Tuning an antibody against an HPr domain-containing protein

The target is an HPr domain-containing protein from Lactobacillaceae.

Target sequence: MKTIGFPLHEEITAIDEASALQRICQRHTSKATIRVRDIEINPREQVELATLGNYGGKFIRVVTDGPDEAQLATAIHQQLVKDKYCDY

Starting antibody Fv, with heavy and light chains each numbered sequentially: VH: QVQLVQSGAEVKKPGSSVKVSCKASGGTFSKDAYSWVRQAPGQGLEYLGYINVYLDRANYNEKFKGRVTITADKSTSTAYMELSSLRSEDTAVYYCARLRFEGGGGLRYLDVWGQGTMVTVSS VL: DVVMTQSPLSLPVTLGQPASISCRSSQSLDDDEGNIYINWFQQRPGQSPRRLIYKASTRASGVPDRFSGSGSGTDFTLKISRVEAEDVGVYYCMQLMEYPDTFGQGTKLEIK

Here is the predicted structure of the unmutated complex.
Amino acid sequence: MKTIGFPLHEEITAIDEASALQRICQRHTSKATIRVRDIEINPREQVELATLGNYGGKFIRVVTDGPDEAQLATAIHQQLVKDKYCDY
Amino acid sequence: QVQLVQSGAEVKKPGSSVKVSCKASGGTFSKDAYSWVRQAPGQGLEYLGYINVYLDRANYNEKFKGRVTITADKSTSTAYMELSSLRSEDTAVYYCARLRFEGGGGLRYLDVWGQGTMVTVSS
Amino acid sequence: DVVMTQSPLSLPVTLGQPASISCRSSQSLDDDEGNIYINWFQQRPGQSPRRLIYKASTRASGVPDRFSGSGSGTDFTLKISRVEAEDVGVYYCMQLMEYPDTFGQGTKLEIK
Repeated sequence: MKTIGFPLHEEITAIDEASALQRICQRHTSKATIRVRDIEINPREQVELATLGNYGGKFIRVVTDGPDEAQLATAIHQQLVKDKYCDY
Repeated sequence: QVQLVQSGAEVKKPGSSVKVSCKASGGTFSKDAYSWVRQAPGQGLEYLGYINVYLDRANYNEKFKGRVTITADKSTSTAYMELSSLRSEDTAVYYCARLRFEGGGGLRYLDVWGQGTMVTVSS
Repeated sequence: DVVMTQSPLSLPVTLGQPASISCRSSQSLDDDEGNIYINWFQQRPGQSPRRLIYKASTRASGVPDRFSGSGSGTDFTLKISRVEAEDVGVYYCMQLMEYPDTFGQGTKLEIK
């Protein structure tokens, strides 16, 4: 199981419904979950991803579990940086 | 070895704007990030925001709701903080500080501080 | 926002004696990988702050070994094993886990 954590930018843009995160998850074997406060978000589900907009500035954790867990965690993190949700 | 040198003291009227500069030397400016922190007379420290120069991205304390703009000029190795619609409560020493990111996560720390710039807002 | 609460706010200490400064956060500053998102700064009279400790316990370069940091979760401590005259000033803790970054109120250390 791999976990990486970082704060979201205080002002974050809406996630595109044609989510690159969904494609990234589909190209990996491992399971992925995003955790913030008391909730878990499935990065494959656009409606759940939209709730990140309520957590600007808050610390999130990307949790991956499986054979390619490290690669999946990195890919999700890099996509969030590209979409301007966070920095490295 | 990194030094941050800030612009000189300023006296401003309410409703005007101030732009403070922070020139970096002895470092790798284009790959660094710079935070801005202020200190009202006799008070503690307050975070304003930062700019990641490498990514050309800023993040701001929501408390300032668009009154603060933080920018960088790579050609002069200088970061800037502009605060608009000044109020008497904005009277403070304004500091820049270099912000470091560690590893691939969100671990952050401030390692070098500028000397501070006194901004006085009076009618 | 994450609230950082320091105690004491005023700390008179006899030269050569130990000093201890507490900082408590309104939420855990630990992540699942052992990182701890707290810094300590020293501000001498009339000067800008300088870094003392980061990651709760890592001493910054050039900081004397009489300074040490400890703690996890919500409770953190800065210790000075033997206070020297040059240690006079205000000490701040700062969390860098969530935005906005926030500071404790400061602890003013004085020689009595």

All structures and outcomes here are computed, not measured, so every effect on binding is a prediction.

What happens with heavy N59F in CDR-H2 and light Y37R in CDR-L1?

Result: The mutant ranks far lower than the start. Heavy Asn59 rests against target His9 and hydrogen-bonds to the backbone of target Glu10, while light Tyr37 lies against target Phe59. Phenylalanine cannot make that bond, and arginine brings charge to an aromatic contact. Either could be responsible, and the mutant has no reliable pose to inspect.

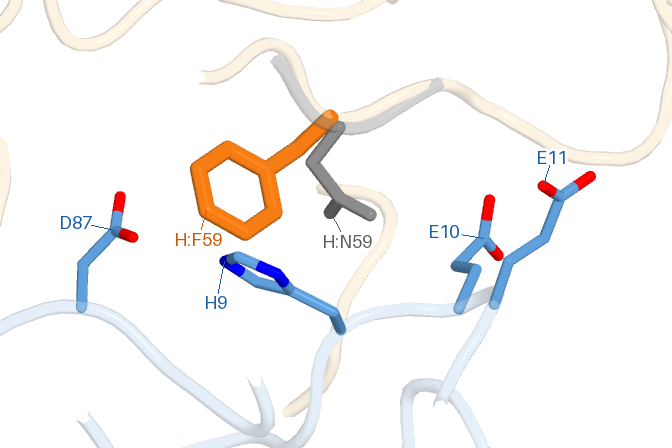
Heavy N59F overlaid on the earlier pose, with the old side chain gray, the new one orange, and target His9, Glu10, Glu11 and Asp87 blue. Here and below, any dashes link polar atoms that lie close in one sampled model; the text counts only contacts that most of the models share.

How does heavy L55F in CDR-H2 fare alongside heavy G106N in CDR-H3?

Result: The modelled interface deteriorates sharply, leaving the binding position uncertain. Originally, heavy Leu55 touches target Asp87, and heavy Gly106 forms a backbone-to-backbone hydrogen bond with target Gly5. Such a close approach may leave little room for asparagine, though the bulkier phenylalanine could also contribute.

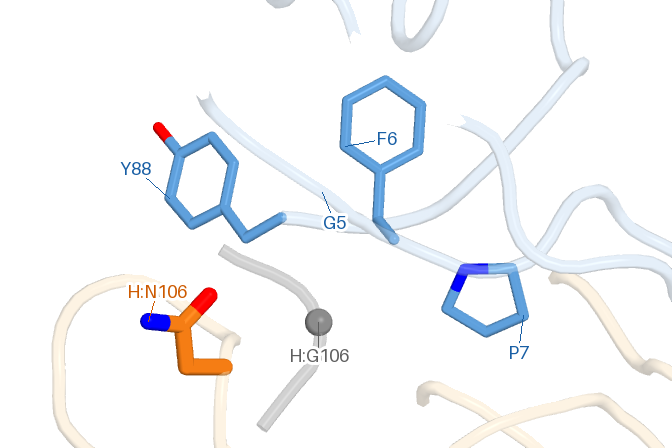
Heavy G106N overlaid on the earlier pose, near target Gly5, Phe6, Pro7 and Tyr88.

What about heavy F101D in CDR-H3 with light Y99E in CDR-L3?

Result: This pair ranks much lower. Light Tyr99 nestles against target Pro7, Leu8, Glu10 and Gly57, pairing backbones with the last, whereas heavy Phe101 only grazes target Tyr88. The mutant cannot be placed reliably. Losing aromatic surface and putting an acid near target Glu10 are both plausible costs.

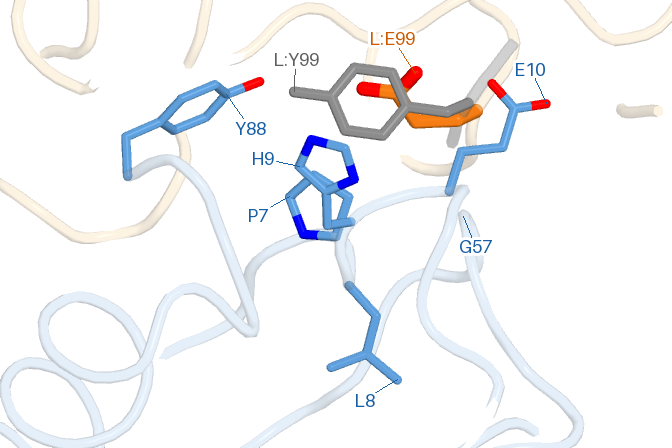
Light Y99E with target Pro7, Leu8, Glu10 and Gly57.

What does light E98I in CDR-L3 do alone?

Result: It ranks far lower, with no dependable bound arrangement. Light Glu98 forms a salt bridge with target Arg37, lies against target Lys58 and Phe59, and hydrogen-bonds to the latter's backbone. Isoleucine offers neither charge nor a side-chain hydrogen bond, which probably suits this basic patch poorly.

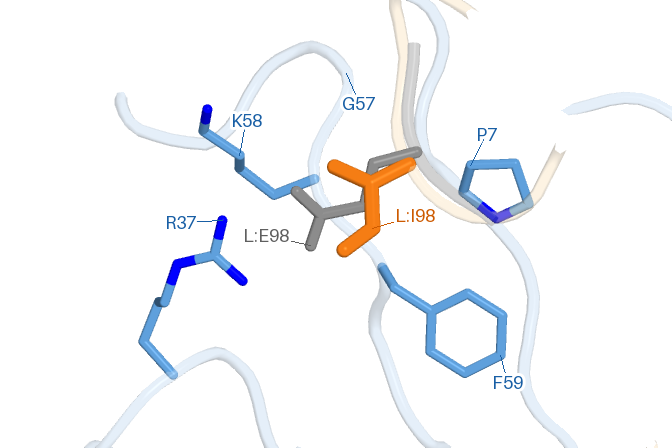
Light E98I overlaid on the earlier pose, beside target Arg37, Lys58 and Phe59.

And heavy G103E, in CDR-H3?

Result: The modelled interface deteriorates greatly. Heavy Gly103 has no consistent contact with the target, and the mutant's placement is uncertain, so contacts do not explain the drop.

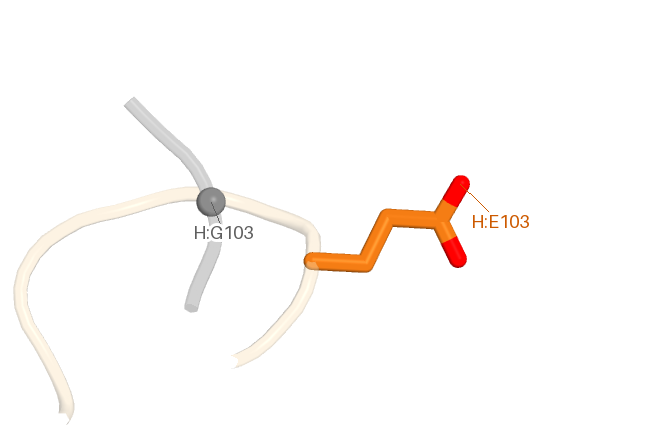
Heavy G103E overlaid on the earlier pose, with no target residue near enough to draw.

What if heavy L55R and A58T in CDR-H2 accompany heavy G103E and Y109W in CDR-H3?

Result: The mutant ranks higher and replaces the start as the current lead, with all four substitutions kept. Where leucine simply touched target Asp87, heavy Arg55 also hydrogen-bonds to its backbone and reaches target Val81. The backbone of heavy Thr58 gains a hydrogen bond to target His9. Nearby, heavy Arg57 trades a bond to the target Val81 backbone for a salt bridge with target Asp87.

Heavy positions 103 and 109 make no lasting contact before or after. The new polar contacts in CDR-H2 may therefore explain the gain, but no substitution is isolated. Heavy G103E, so costly alone, is tolerated in this company.

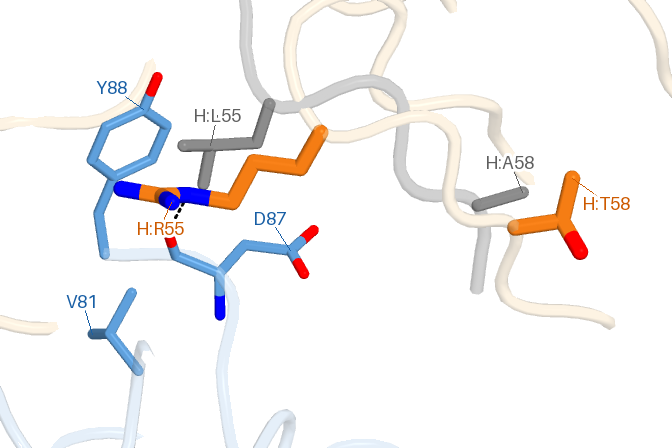
Heavy L55R and A58T with target Val81, Asp87 and Tyr88.

How does heavy Y54K in CDR-H2 compare?

Result: The modelled interface improves, and this mutant becomes the current lead. Neither tyrosine nor lysine holds a persistent target contact, so the contacts offer no explanation. Extra positive charge on the loop facing target Asp87 might help at a distance.

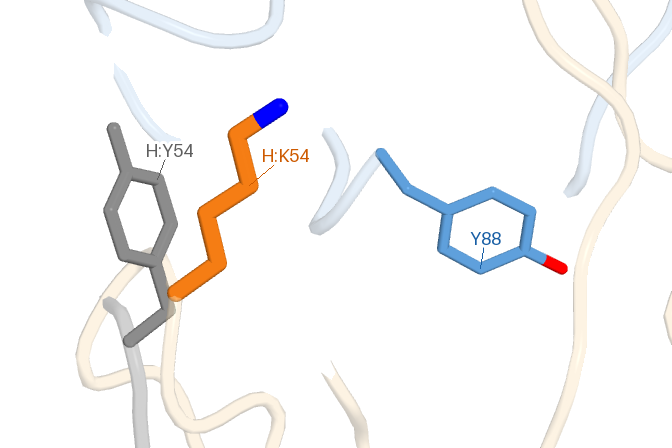
Heavy Y54K with target Tyr88.

What follows from light E98T in CDR-L3?

Result: It ranks far below the current lead and yields no trustworthy pose. Threonine can hydrogen-bond, but it is short and neutral and cannot replace the salt bridge from light Glu98 to target Arg37. Together with the isoleucine mutant, this suggests that glutamate's charge and reach matter, although both replacements also branch close to the backbone.

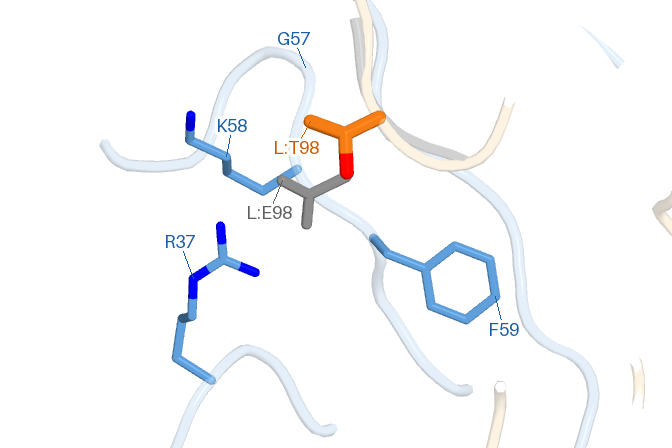
Light E98T overlaid on the earlier pose, beside target Arg37, Gly57, Lys58 and Phe59.

How do heavy G105E in CDR-H3 and light M97D in CDR-L3 behave together?

Result: The modelled interface deteriorates severely, and no clear pose emerges. Light Met97 lies against target Phe59, while heavy Gly105 skims target Ile4, Gly5, Phe6, His77 and Tyr88. Burying acids against these largely nonpolar surfaces is probably costly, though their separate effects are unknown.

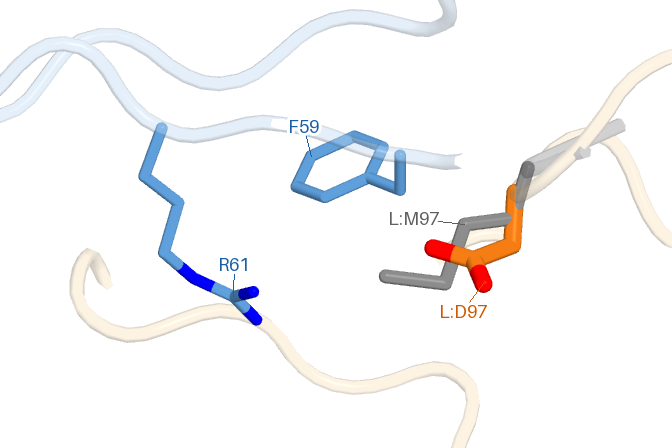
Light M97D overlaid on the earlier pose, near target Phe59 and Arg61.

What is the effect of heavy G106S in CDR-H3?

Result: The mutant ranks lower. In the current lead, the backbone of heavy Gly106 hydrogen-bonds to target Tyr88 and to the target Gly5 backbone. Serine keeps the Tyr88 bond, but presses against Gly5 and bonds to it through its side chain instead. Heavy Arg57 also shifts its hydrogen bond from the backbone of target Lys84 to that of Val81. A side chain at heavy 106 seems to hinder direct backbone pairing, which would fit the asparagine mutant too.

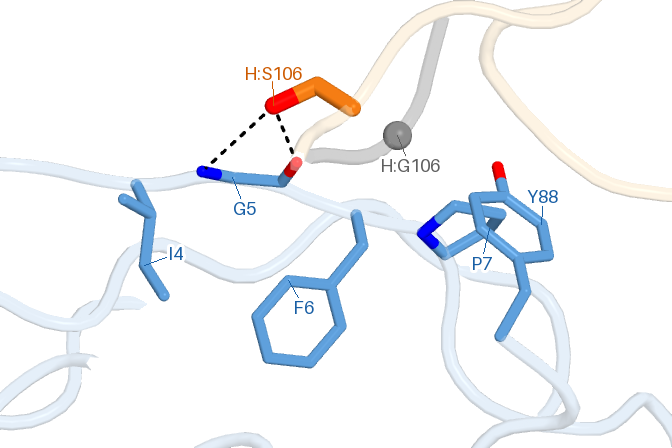
Heavy G106S with target Ile4, Gly5, Phe6, Pro7 and Tyr88.

And heavy G106S combined with light L96I in CDR-L3?

Result: The pair ranks far lower than the current lead, with no credible placement. The backbone pairing of heavy Gly106 with target Gly5 is again at stake, but light Leu96 has no regular target contact. Since serine alone costs less, isoleucine appears to add an indirect penalty, perhaps by reshaping its loop.

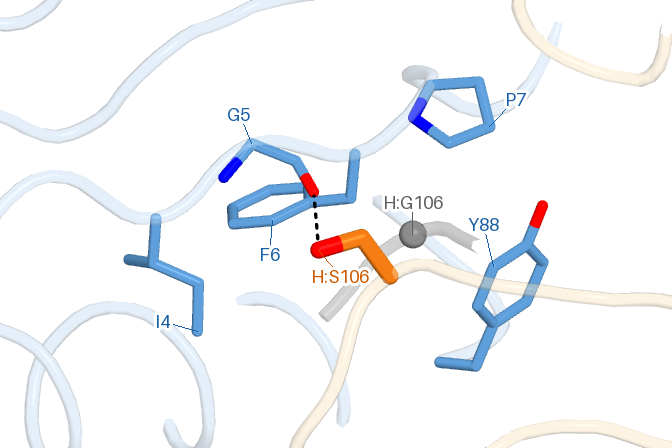
Heavy G106S in the paired mutant, with target Gly5, Phe6, Pro7 and Tyr88.

What comes of heavy R55Y and G104I with light Y37F and Y99K, spread over four loops?

Result: The modelled interface deteriorates. Heavy Tyr55 keeps arginine's contact with target Val81 and adds target Tyr88, which heavy Tyr50 now touches too. Heavy Ile104 settles against target Ile4 and Thr74, where glycine only brushed Ile4 and His77. Light Phe37 still meets target Phe59.

Light Lys99 retains the contacts with target Pro7 and Glu10 and the backbone bond to Gly57. It gains a salt bridge with target Asp87 but loses tyrosine's fit against Leu8 and Gly57. That loss, or the missing charge at heavy 55, may outweigh the additions. New contacts need not make a better design.

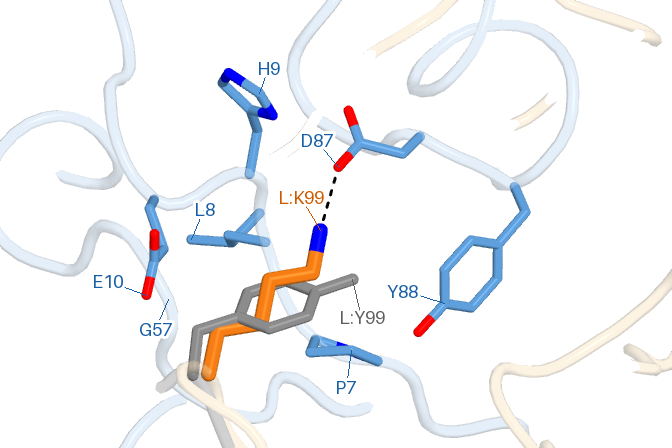
Light Y99K with target Pro7, Leu8, Glu10, Gly57 and Asp87.

Where does heavy R108S in CDR-H3 land?

Result: It ranks much lower. Both heavy Arg108 and its serine replacement touch and hydrogen-bond to target Tyr88, so the contacts do not account for the fall. Arginine's length or positive charge may matter here, at the end of the modelled target chain.

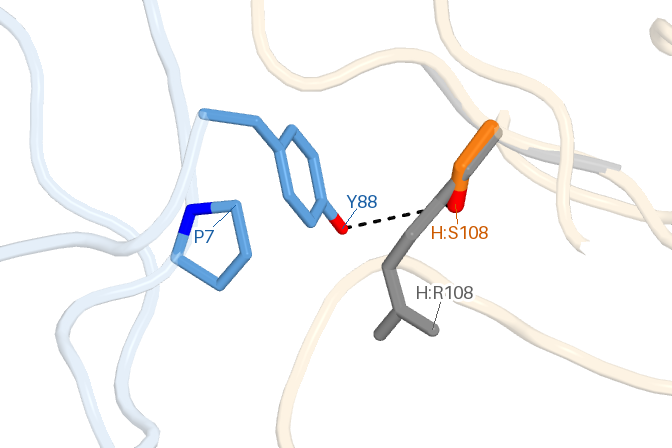
Heavy R108S with target Pro7 and Tyr88.

What happens when heavy G105S in CDR-H3 joins light D32G in CDR-L1?

Result: The modelled interface improves, and both substitutions pass into the current lead. Heavy Ser105, like glycine, only skims the target, now at Gly5 and Tyr88. Light Gly32 gives up aspartate's salt bridge with target Arg61. Heavy Arg57 regains its bond to the target Val81 backbone, losing one to the Lys84 backbone and its salt bridge with Asp87. These changes do not readily explain the gain, which might come from altered flexibility in either loop.

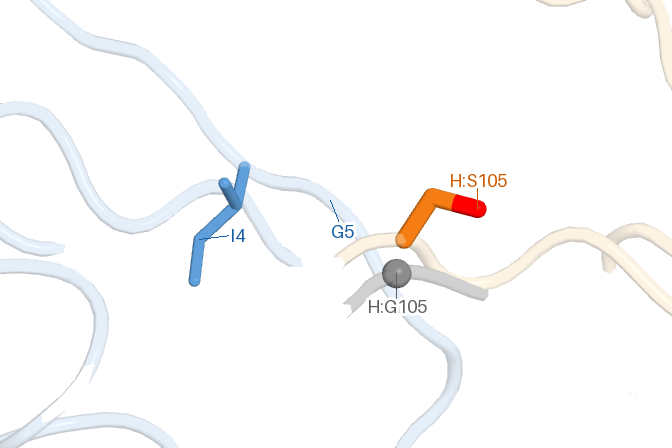
Heavy G105S with target Ile4 and Gly5.

How do heavy N52M, R57K and T58L in CDR-H2 fare with light P100R in CDR-L3?

Result: The mutant ranks far lower and cannot be positioned with confidence. Heavy Asn52 hydrogen-bonds to the target Asp87 backbone. Heavy Arg57 bonds to the backbones of target Val81 and Cys86 while lying along Lys84 and Asp87. Methionine cannot replace asparagine's amide, and lysine lacks arginine's broad hydrogen-bonding head, so this network probably suffers. Heavy Thr58 and light Pro100 make only glancing contact, though replacing the proline could also alter its loop.

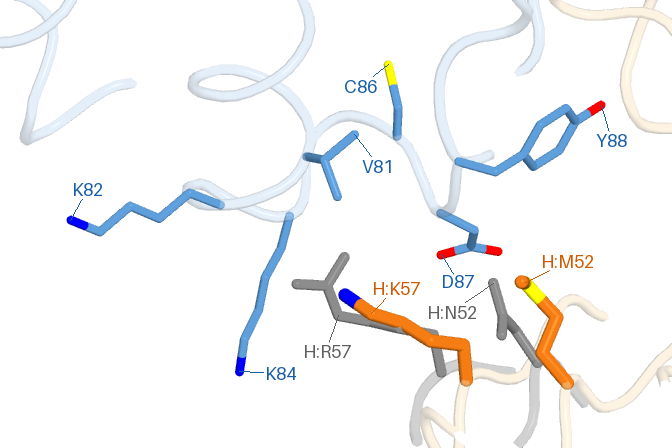
Heavy R57K and N52M overlaid on the earlier pose, near target Val81, Lys84, Cys86 and Asp87.

The best design overall carries heavy Y54K, L55R, A58T, G103E, G105S and Y109W, plus light D32G. It ranks far higher than the start, and its interface is predicted with confidence.

Final sequence: VH: QVQLVQSGAEVKKPGSSVKVSCKASGGTFSKDAYSWVRQAPGQGLEYLGYINVKRDRTNYNEKFKGRVTITADKSTSTAYMELSSLRSEDTAVYYCARLRFEEGSGLRWLDVWGQGTMVTVSS VL: DVVMTQSPLSLPVTLGQPASISCRSSQSLDDGEGNIYINWFQQRPGQSPRRLIYKASTRASGVPDRFSGSGSGTDFTLKISRVEAEDVGVYYCMQLMEYPDTFGQGTKLEIK

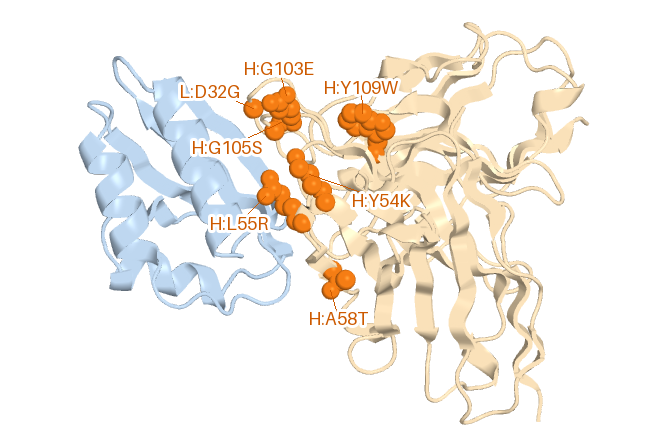
The whole final complex, with the target pale blue, the binder pale orange, and side chains that differ from the start as orange spheres.

On the light chain, the predictions favor Glu98, a long acid that reaches target Arg37. They also point to aromatic or hydrophobic side chains, light Tyr37 and Met97, around target Phe59, and to the ring of light Tyr99 against target Pro7, Leu8 and Gly57. The evidence for these three comes only from combined substitutions.

On the heavy chain, the predictions favor Gly106 for backbone pairing with target Gly5, and Arg108 beside target Tyr88, where the aromatic heavy Phe101 also rests. The target stretch from Val81 to Asp87 appears to suit a positively charged CDR-H2 rich in hydrogen-bond donors, with heavy Tyr50, Asn52, Arg55 and Arg57 making contact and Lys54 nearby.

The changes to avoid, by these predictions, are a short neutral residue at light 98, a side chain at heavy 106 and a shortened heavy 108, and probably also charged replacements for the residues covering target Phe59 and Pro7. Positions with little direct contact are best judged in context, since they too can move the ranking either way.